# Fitting a minibinder to a bacterial enoyl-CoA hydratase/isomerase

This site on a bacterial enoyl-CoA hydratase/isomerase family protein mixes small and nonpolar side chains with aspartates and arginines. The chemical problem for a 65-residue binder is to cover the greasy surface without leaving charges buried and unpartnered. Every structure and change in binding here is predicted, not measured.

Target: MTDQTATDQASTDRTATDRTANVPAANGVTGPYATLRVSVADGVARVVIDNPPLNLYDAGVLVDLDRFVDAVGGDDDVRVIVFDSADPDFFLAHGDMTTVDDPDAFARLPVATGGNGEMNPMMRLHERVRALPQVTVGVLRGLARGGGAELLSALDMRFAALEHAGLSQVECGMGIIPGAGGTAYLPRLVGRARALEIVLGWQLVDAATAERVGWVNRAVPGAELDHVVDALAARVAALPPGVARTAVAAVDAAADDLAHGLREANAGFGALFAEPAAAELTRAALAAGAHTREGERRLEAVVAGLRRDGV

Starting binder: MKLTEDKRERLENLRVFIELYDSDFSGWYSRAFEYIVPGNPKLRKYAKKFDKKGILKVIDEYLAA

Computed backbone of the complex, before any changes:
């Protein structure tokens, strides 16, 4: 009944009221959505942005992404989120330029984190994405501009198709600046000088260049892109509980303060090392060939084999 | 006019979205409807003004067919 909970009940609830009693399970994560197609399998949520005709990052996409982030954030069965596009030419083309004729359009958006005077709703959504407990991976087959490039920059990792993928922050060419995190995210990815070239130059950056400067992790032939991403997502989703989140937190903690980051990493390492799974996996790796010359030449394959056996 | 399965699914999902929200969204409804059911004059009018009742009625007529 209500929109929100269950008698309402007790209604739709887009806020946290009781996480354990009425968790909108994986069903809430998968929709329905007007602009996303979401499936979950083997700990991986695949979020395909599907907003024809151009995959604009418009109000529909922003609201649906907000709904998705709200639903997935408490779902411990989702370990990895892969963002992709149904449009072969556009991941997200850019923000909706018709808002120039309706300057209050963002203020009216029904999103959980709405604007608060310090950050606009799209920027706050991207910060919620950055705060997700799941590992996030972007798949870039075509172009992403403006807010679309900013969403990708907010993700933990990005992989691009070599042939046709590209990114830009086009805003300065239109008399504004990136408004959804690009001026903050880019220097952390590519360094200050390259970030200024991208922002002030506002030109399209192709996939090979994006890899070279660090905007994307890798540009690979388009035919290989799904395999590369699926293998990574599966490997991350299979990690013991807490491992991925602890590693991400340790990396993030070091970004602004190396000594603090080292202390956080040491604490996280110690906690994980004390878990039975770490000892079990380590002993199994030794039995399967770690510390032998042949096992060390292919240690990643040795370790992957351990997880198939349920350790 | 009979919708493809894809367009029917899109319209069903859009109906849920519209029921959840009372806000006009910067012309997004107009673009979404033009993709699903191009050239419908009632939907063009209702989407442009965000006439929620009118929108839902026309959607339900399509889905009932």
């Amino acid at each position: 009944m209500t929109d929100q909970t269950a008698t309402d009940q007790a209604s739709t609830d887009r806020t946290a009221t009781d996480r354990t009693a009425n968790v909108p399970a994986a069903n809430g994560v998968t929709g329905p959505y007007a602009t996303l197609r979401v499936s979950v399998a083997d700990g991986v949520a695949r979020v395909v942005i599907d907003n024809p005709p151009l995959n604009l990052y418009d109000a529909g996409v922003l609201v649906d992404l907000d709904r998705f982030v709200d639903a997935v954030g408490g779902d411990d069965d989702v370990r990895v989120i892969v963002f992709d596009s149904a449009d072969p030419d556009f991941f997200l083309a850019h923000g909706d330029m018709t808002t120039v004729d309706d300057p209050d359009a963002f203020a009216r958006l029904p999103v959980a984190t709405g604007g608060n005077g310090e950050m606009n709703p799209m920027m706050r959504l991207h910060e919620r994405v950055r705060a997700l407990p799941q590992v996030t991976v972007g798949v870039l087959r075509g172009l992403a501009r403006g807010g679309g490039a900013e969403l990708l920059s907010a993700l933990d990792m990005r992989f691009a198709a070599l042939e046709h993928a590209g990114l830009s922050q086009v805003e300065c060419g239109m008399g504004i600046i990136p408004g959804a995190g690009g001026t903050a995210y880019l220097p952390r990815l590519v360094g200050r000088a390259r970030a200024l070239e991208i922002v002030l130059g506002w030109q399209l950056v192709d996939a090979a260049t994006a890899e070279r400067v660090g905007w994307v992790n890798r540009a690979v032939p388009g035919a290989e892109l799904d395999h590369v991403v699926d293998a990574l997502a599966a490997r991350v989703a299979a990690l013991p509980p807490g491992v991925a989140r602890t590693a991400v937190a340790a990396v993030d903690a070091a970004a602004d303060d190396l000594a603090h980051g080292l202390r956080e990493a040491n604490a996280g390492f110690g906690a994980l090392f004390a878990e039975p799974a770490a000892a079990e996996l380590t002993r199994a790796a030794l039995a399967a060939g770690a510390h032998t010359r042949e096992g060390e030449r292919r240690l990643e394959a040795v370790v992957a084999g351990l997880r198939r056996d349920g350790v | 006019m009979k919708l493809t399965e894809d367009k029917r699914e899109r319209l069903e999902n859009l109906r849920v979205f519209i029921e959840l929200y009372d806000s006009d969204f910067s012309g997004w409804y107009s673009r979404a409807f033009e993709y699903i059911v191009p050239g419908n004059p009632k939907l063009r009018k209702y989407a442009k003004k965000f006439d929620k009742k009118g929108i839902l009625k026309v959607i339900d007529e399509y889905l009932a067919a």

Each step mutates the incumbent, the best design so far.

## Step 1

Q: Is it true that F33->L would leave binding unaffected?

A: Yes, predicted binding is essentially unchanged. Neither side chain at this helix 2 position makes lasting contact with the target. F33 stays.

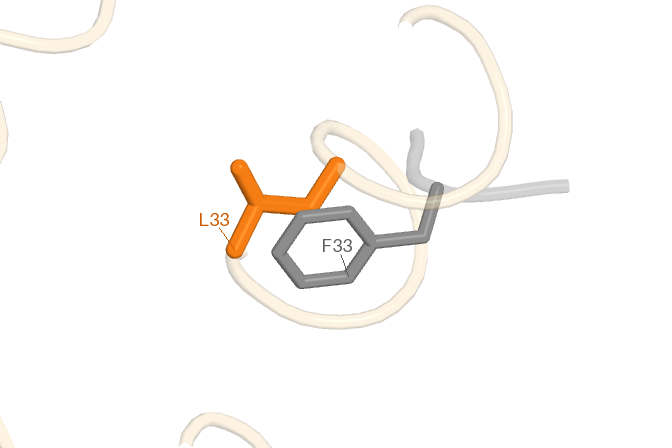
F33->L has no target residue near enough to draw; close-ups show old side chains gray, new ones orange and target residues blue. Dashes in these pictures mark polar contacts in a single prediction; some don't hold up in repeat predictions, and the text doesn't count them.

## Step 2

Q: Gain, loss or no change from S23->T?

A: A predicted gain. In the binder's loop, S23 hydrogen-bonds to the backbone of target R108, whereas T23 rests against target R108 and P110. The added methyl probably improves packing, although binder W28 loses its hydrogen bond to target D58. T23 is carried forward.

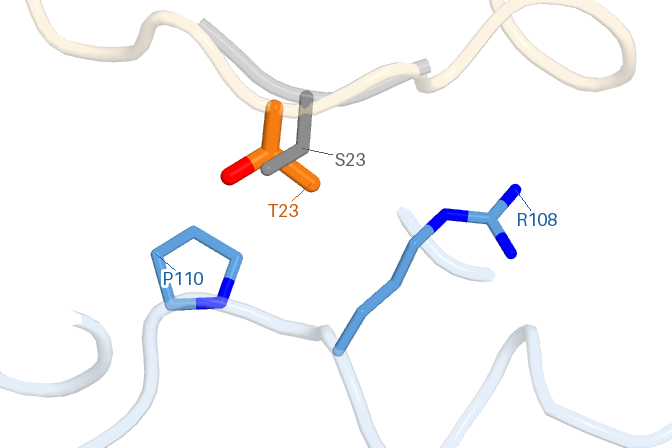
S23->T beside target R108 and P110.

## Step 3

Q: Would V16->S with R31->P tighten or loosen the grip?

A: Loosen it greatly, by prediction, leaving no reliable pose. In the incumbent, V16 of helix 1 touches target P32, and R31 of helix 2 forms salt bridges with target D58 and D96. Serine offers less nonpolar surface, while proline removes the charge and may break the helix. Either could be responsible.

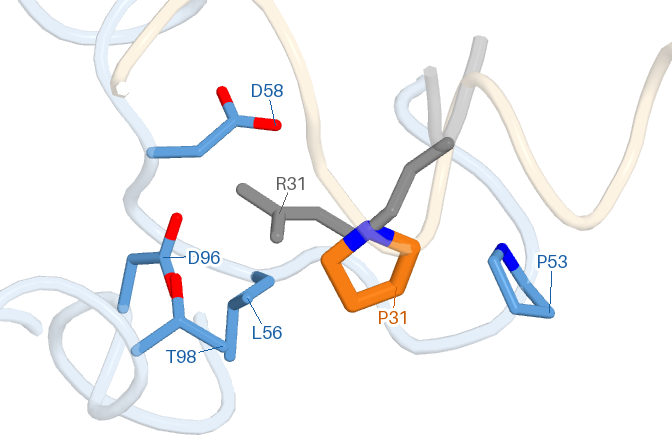
R31->P near target L56, D58 and D96.

## Step 4

Q: Is the E9->I, F25->I variant expected to keep, gain or lose binding?

A: It is likely to lose binding. Helix 1 gives up the E9 salt bridge to target R37. Loop residue F25 covers target A59, V63, L109 and P110, but I25 reaches only A59. The pose shifts, and new hydrogen bonds from binder Y21 and W28 apparently cannot compensate.

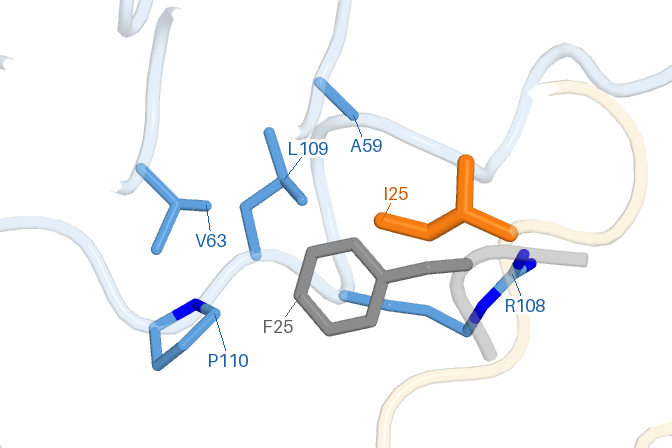
F25->I with target A59, V63, L109 and P110.

## Step 5

Q: Would R10->Y with W28->H leave binding unaffected?

A: No, predicted binding drops sharply, and no dependable pose emerges. Binder R10 pairs with target D50 and touches P52. Binder W28 lies across target A34, T35, D58 and G60 and hydrogen-bonds to N51. Losing the charge, shrinking the ring or both may explain the drop.

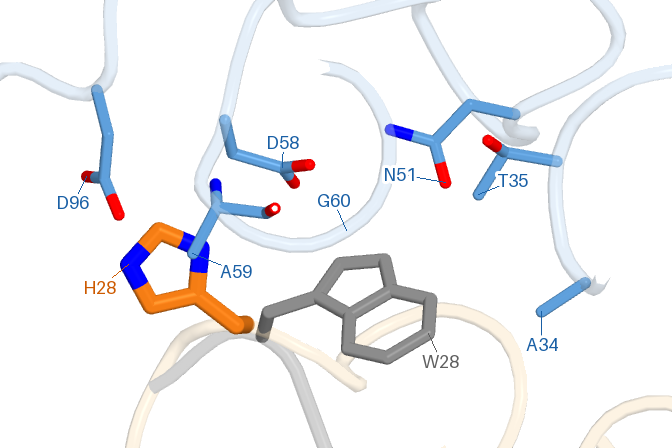
W28->H, laid onto the incumbent's pose, near target A34, T35, N51, D58 and G60.

## Step 6

Q: Gain, loss or no change from F25->V?

A: A large predicted loss. Valine keeps target A59 and L109 but misses V63 and P110. The binder also loses the links from D6 to target R37 and from W28 to target N51, though W28 regains target D58. This lone mutation suggests that the patch needs the ring's reach.

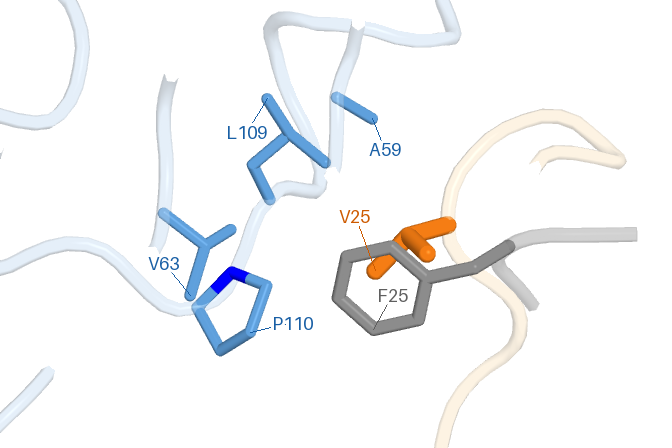
F25->V facing target A59, V63, L109 and P110.

## Step 7

Q: Would Y21->D with W28->R tighten or loosen the grip?

A: The modelled grip loosens drastically, with no credible pose. Loop residue Y21 leans on target V63, R67 and P110, while binder W28 covers the surface around target G60. Both rings give way to charges, which are probably costly to bury there.

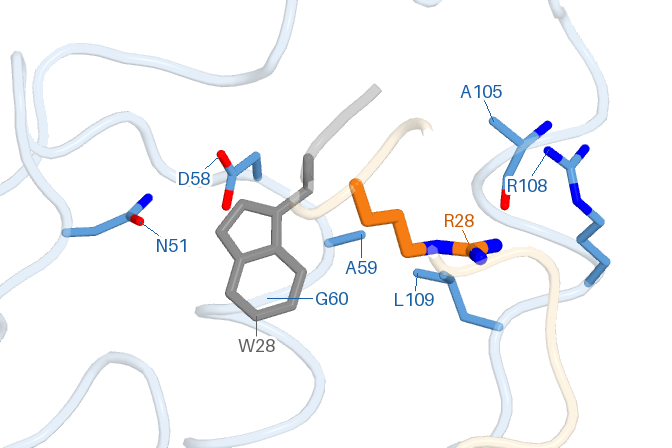
W28->R, laid onto the incumbent's pose, near target N51, D58, G60 and R108.

## Step 8

Q: Should D24->N with R31->Y keep, gain or lose binding?

A: Expect a severe loss, with the pose left uncertain. Binder D24 hydrogen-bonds to target R108 through its backbone, which asparagine could also do. Tyrosine cannot replace R31's salt bridges to target D58 and D96, making it the likelier culprit, though neither mutation is tested alone.

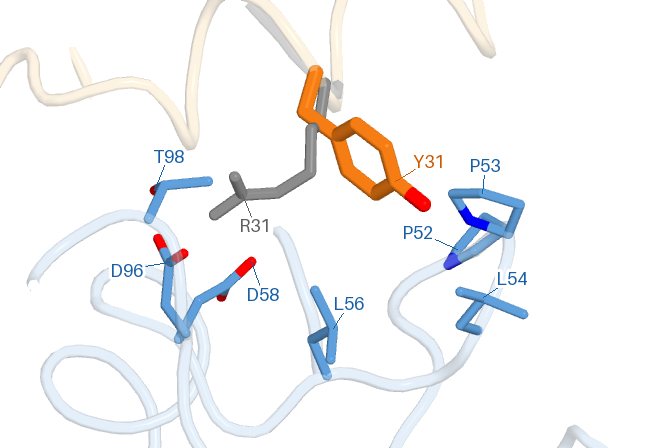
R31->Y near target L56, D58 and D96.

## Step 9

Q: Is it true that L20->M would leave binding unaffected?

A: No, computed binding falls. In helix 1, L20 touches target V23, while M20 touches target R67 instead. Methionine's flexibility may carry a cost, but the contacts alone do not explain the result.

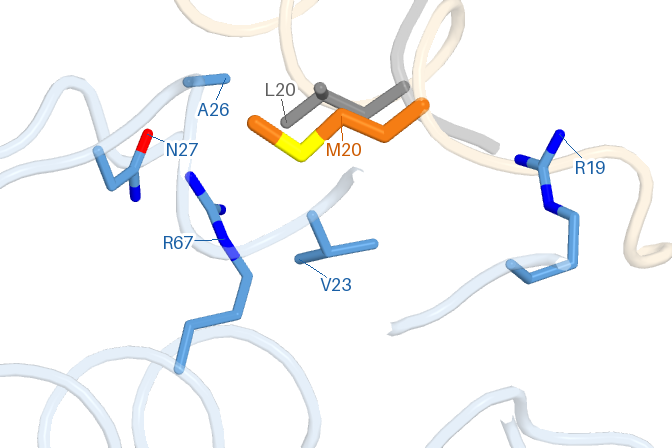
L20->M near target V23 and R67.

## Step 10

Q: Gain, loss or no change from E9->D with R10->H?

A: A predicted loss. The shorter D9 no longer pairs with target R37, and H10 keeps target P52 but loses the bridge to D50. Helix 1 probably needs longer charged side chains here. New packing by binder L20 and Y35 does not make up the difference.

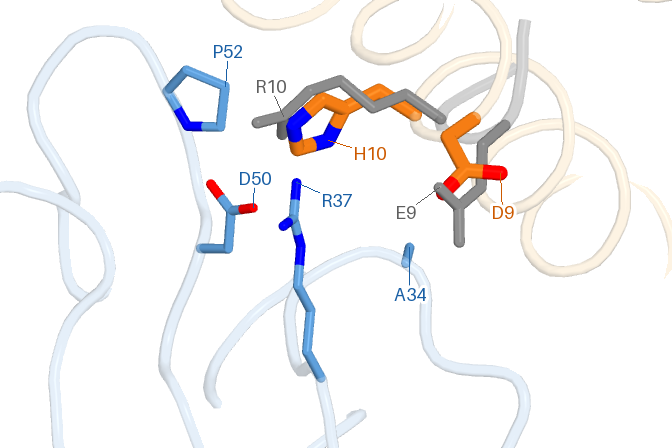
E9->D and R10->H with target R37, D50 and P52.

## Step 11

Q: Would D24->E tighten or loosen the grip?

A: It is predicted to loosen it. E24 gains a salt bridge to target R108, but the backbone hydrogen bond disappears, as does binder T23's packing on that arginine. Despite added contacts from binder Y21 and W28, the loop's close fit seems worth more than an ion pair.

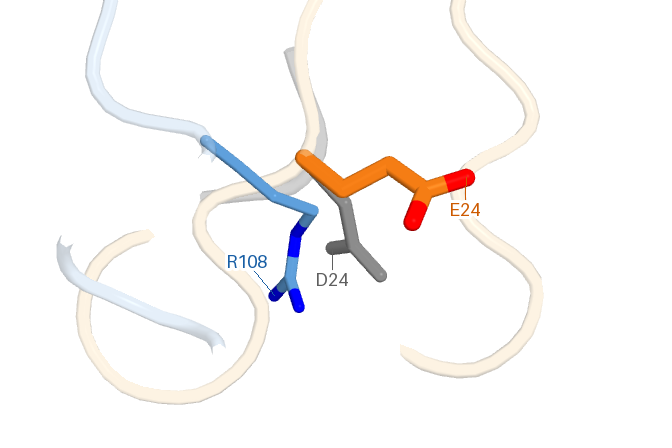
D24->E beside target R108.

## Step 12

Q: Is the F17->L variant expected to keep, gain or lose binding?

A: It is likely to lose binding. From helix 1, F17 spans target A34, G60, V63 and D64, while leucine retains only A34 and V63. A flat ring probably covers the backbone exposed by glycine better.

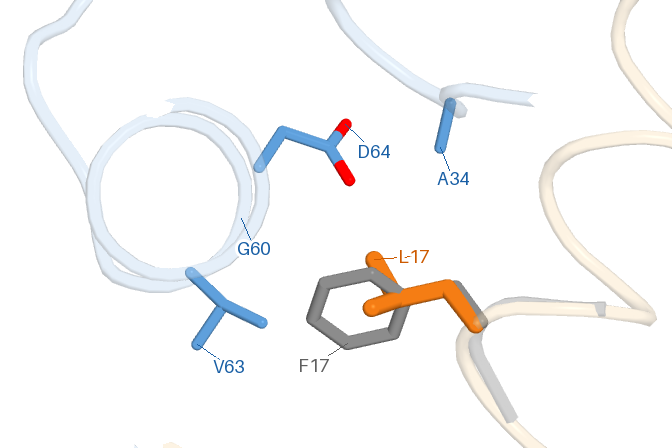
F17->L, with the old binder laid onto the new pose, near target A34, G60, V63 and D64.

## Step 13

Q: Would G27->A with W28->F leave binding unaffected?

A: No, predicted binding rises. F28 preserves the packing on target A34, T35, D58 and G60, so the lost hydrogen bond to N51 appears dispensable. Unlike glycine, A27 grazes target D96 and T98, and it may steady helix 2. Elsewhere, binder L20 gains target R67 and binder E9 loses target R37. Both mutations are carried forward, their separate effects unknown.

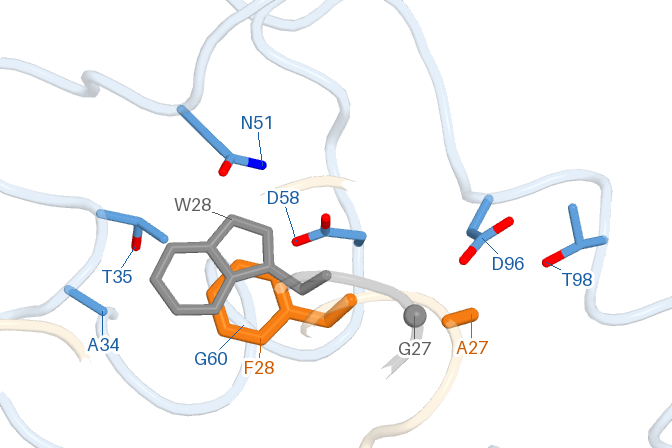
G27->A and W28->F with target A34, T35, D58, G60, D96 and T98.

## Step 14

Q: Gain, loss or no change from F17->Y with E19->R?

A: A heavy predicted loss, without a trustworthy pose. In helix 1, E19 has no stable target contact, while F17 sits against target A34, G60, V63 and D64. The added hydroxyl may crowd that surface, but the charge reversal could also matter.

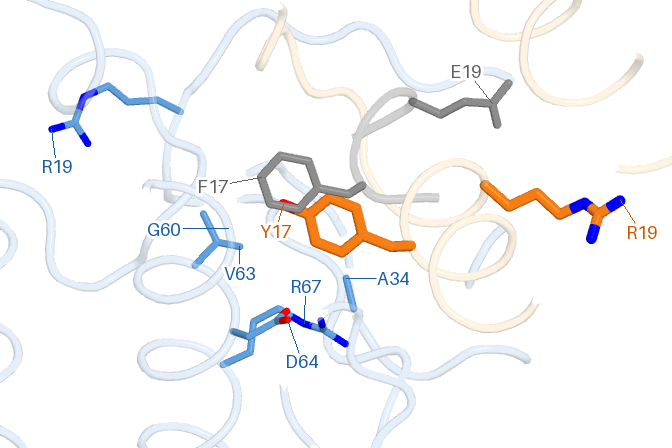
F17->Y and E19->R near target R19, G60, V63, D64 and R67.

## Step 15

Q: Would R10->N with T23->Y tighten or loosen the grip?

A: Loosen it greatly, according to the prediction. N10 trades target D50 and P52 for a hydrogen bond to R37. Y23 keeps target R108 and P110 and adds L109 and the A105 backbone, but binder D24 loses its hold on R108. Either the missing salt bridge or the disturbed loop could outweigh the additions.

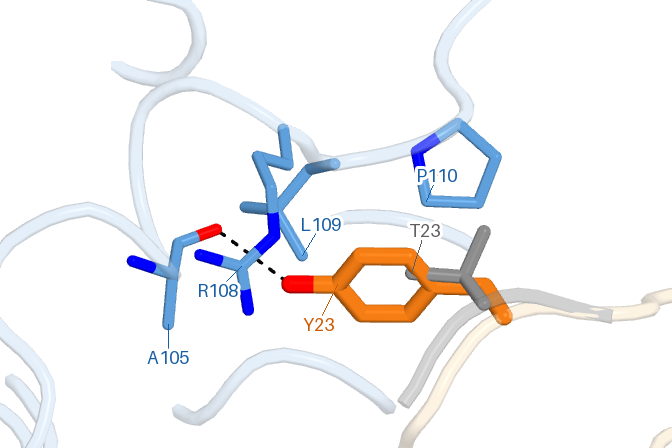
T23->Y with target A105, R108, L109 and P110.

## Step 16

Q: Should A32->R with N40->D keep, gain or lose binding?

A: Expect a gain. Where A32 makes no lasting contact, R32 reaches from helix 2 to hydrogen-bond with target N51 and lie against P52. Binder E9 regains target R37. Loop position 40 stays off the interface, so arginine is the more plausible cause, though not isolated. Both mutations join the incumbent.

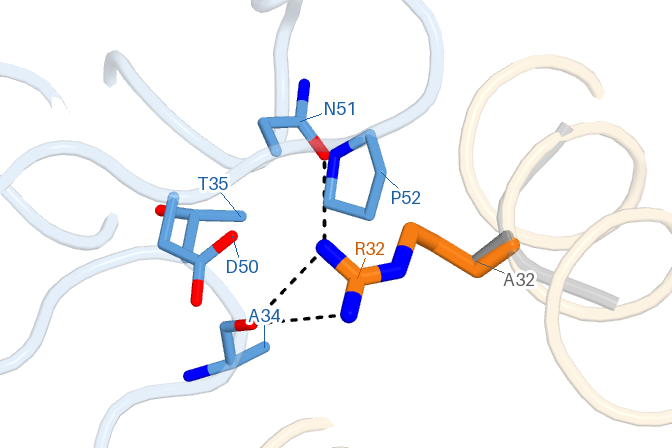
A32->R near target D50, N51 and P52.

## Step 17

Q: Is it true that R8->K with F25->V would leave binding unaffected?

A: No, predicted binding falls steeply. Neither R8 nor K8 in helix 1 engages the target. V25 keeps only target A59, losing V63, L109 and P110. Given step 6, valine probably accounts for the fall.

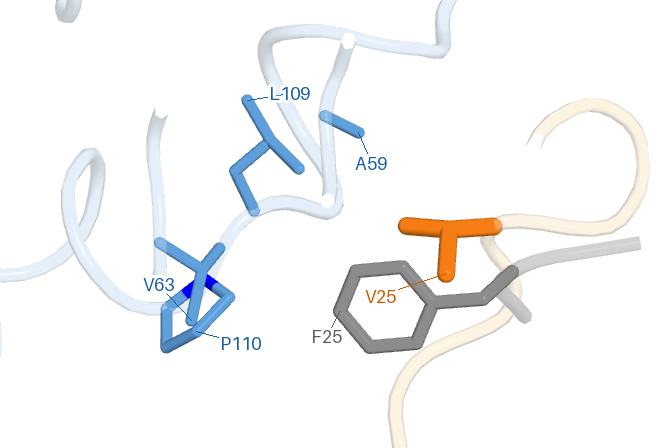
F25->V beside target A59, V63, L109 and P110.

## What this target wants

The best design comes from step 16 and carries S23->T, G27->A, W28->F, A32->R and N40->D. It is predicted to bind far better than the start, through a confidently modelled interface.

Final binder: MKLTEDKRERLENLRVFIELYDTDFSAFYSRRFEYIVPGDPKLRKYAKKFDKKGILKVIDEYLAA

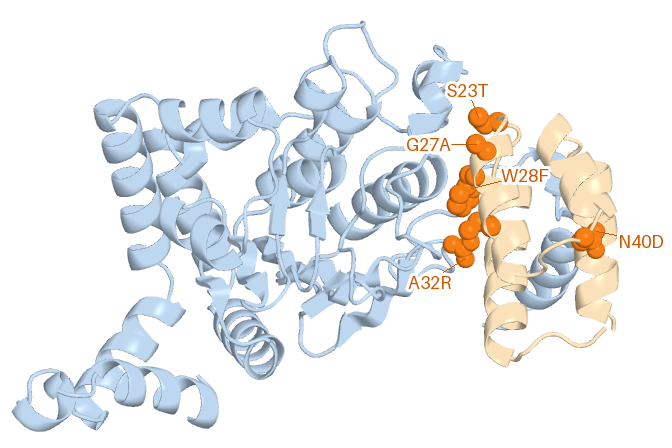
The final complex, with the target pale blue, the binder pale orange and the changed side chains as orange spheres.

The predictions favor an aromatic core on the binder: F17 and F28 around target A34 and G60, and F25, flanked by Y21, on target V63 and P110. They favor L20 over methionine, and compact T23 and D24 against target R108.

Around that core, they favor long charged side chains: binder E9 for target R37, R10 for target D50, R31 for target D58 and D96, and R32 for target N51 and P52. These preferences rest on paired mutations and are less certain.

Avoid small aliphatic replacements for F17 or F25, and lengthening D24 merely to add a salt bridge. More tentatively, avoid putting charges in the aromatic core or removing the arginines that face the target's aspartates.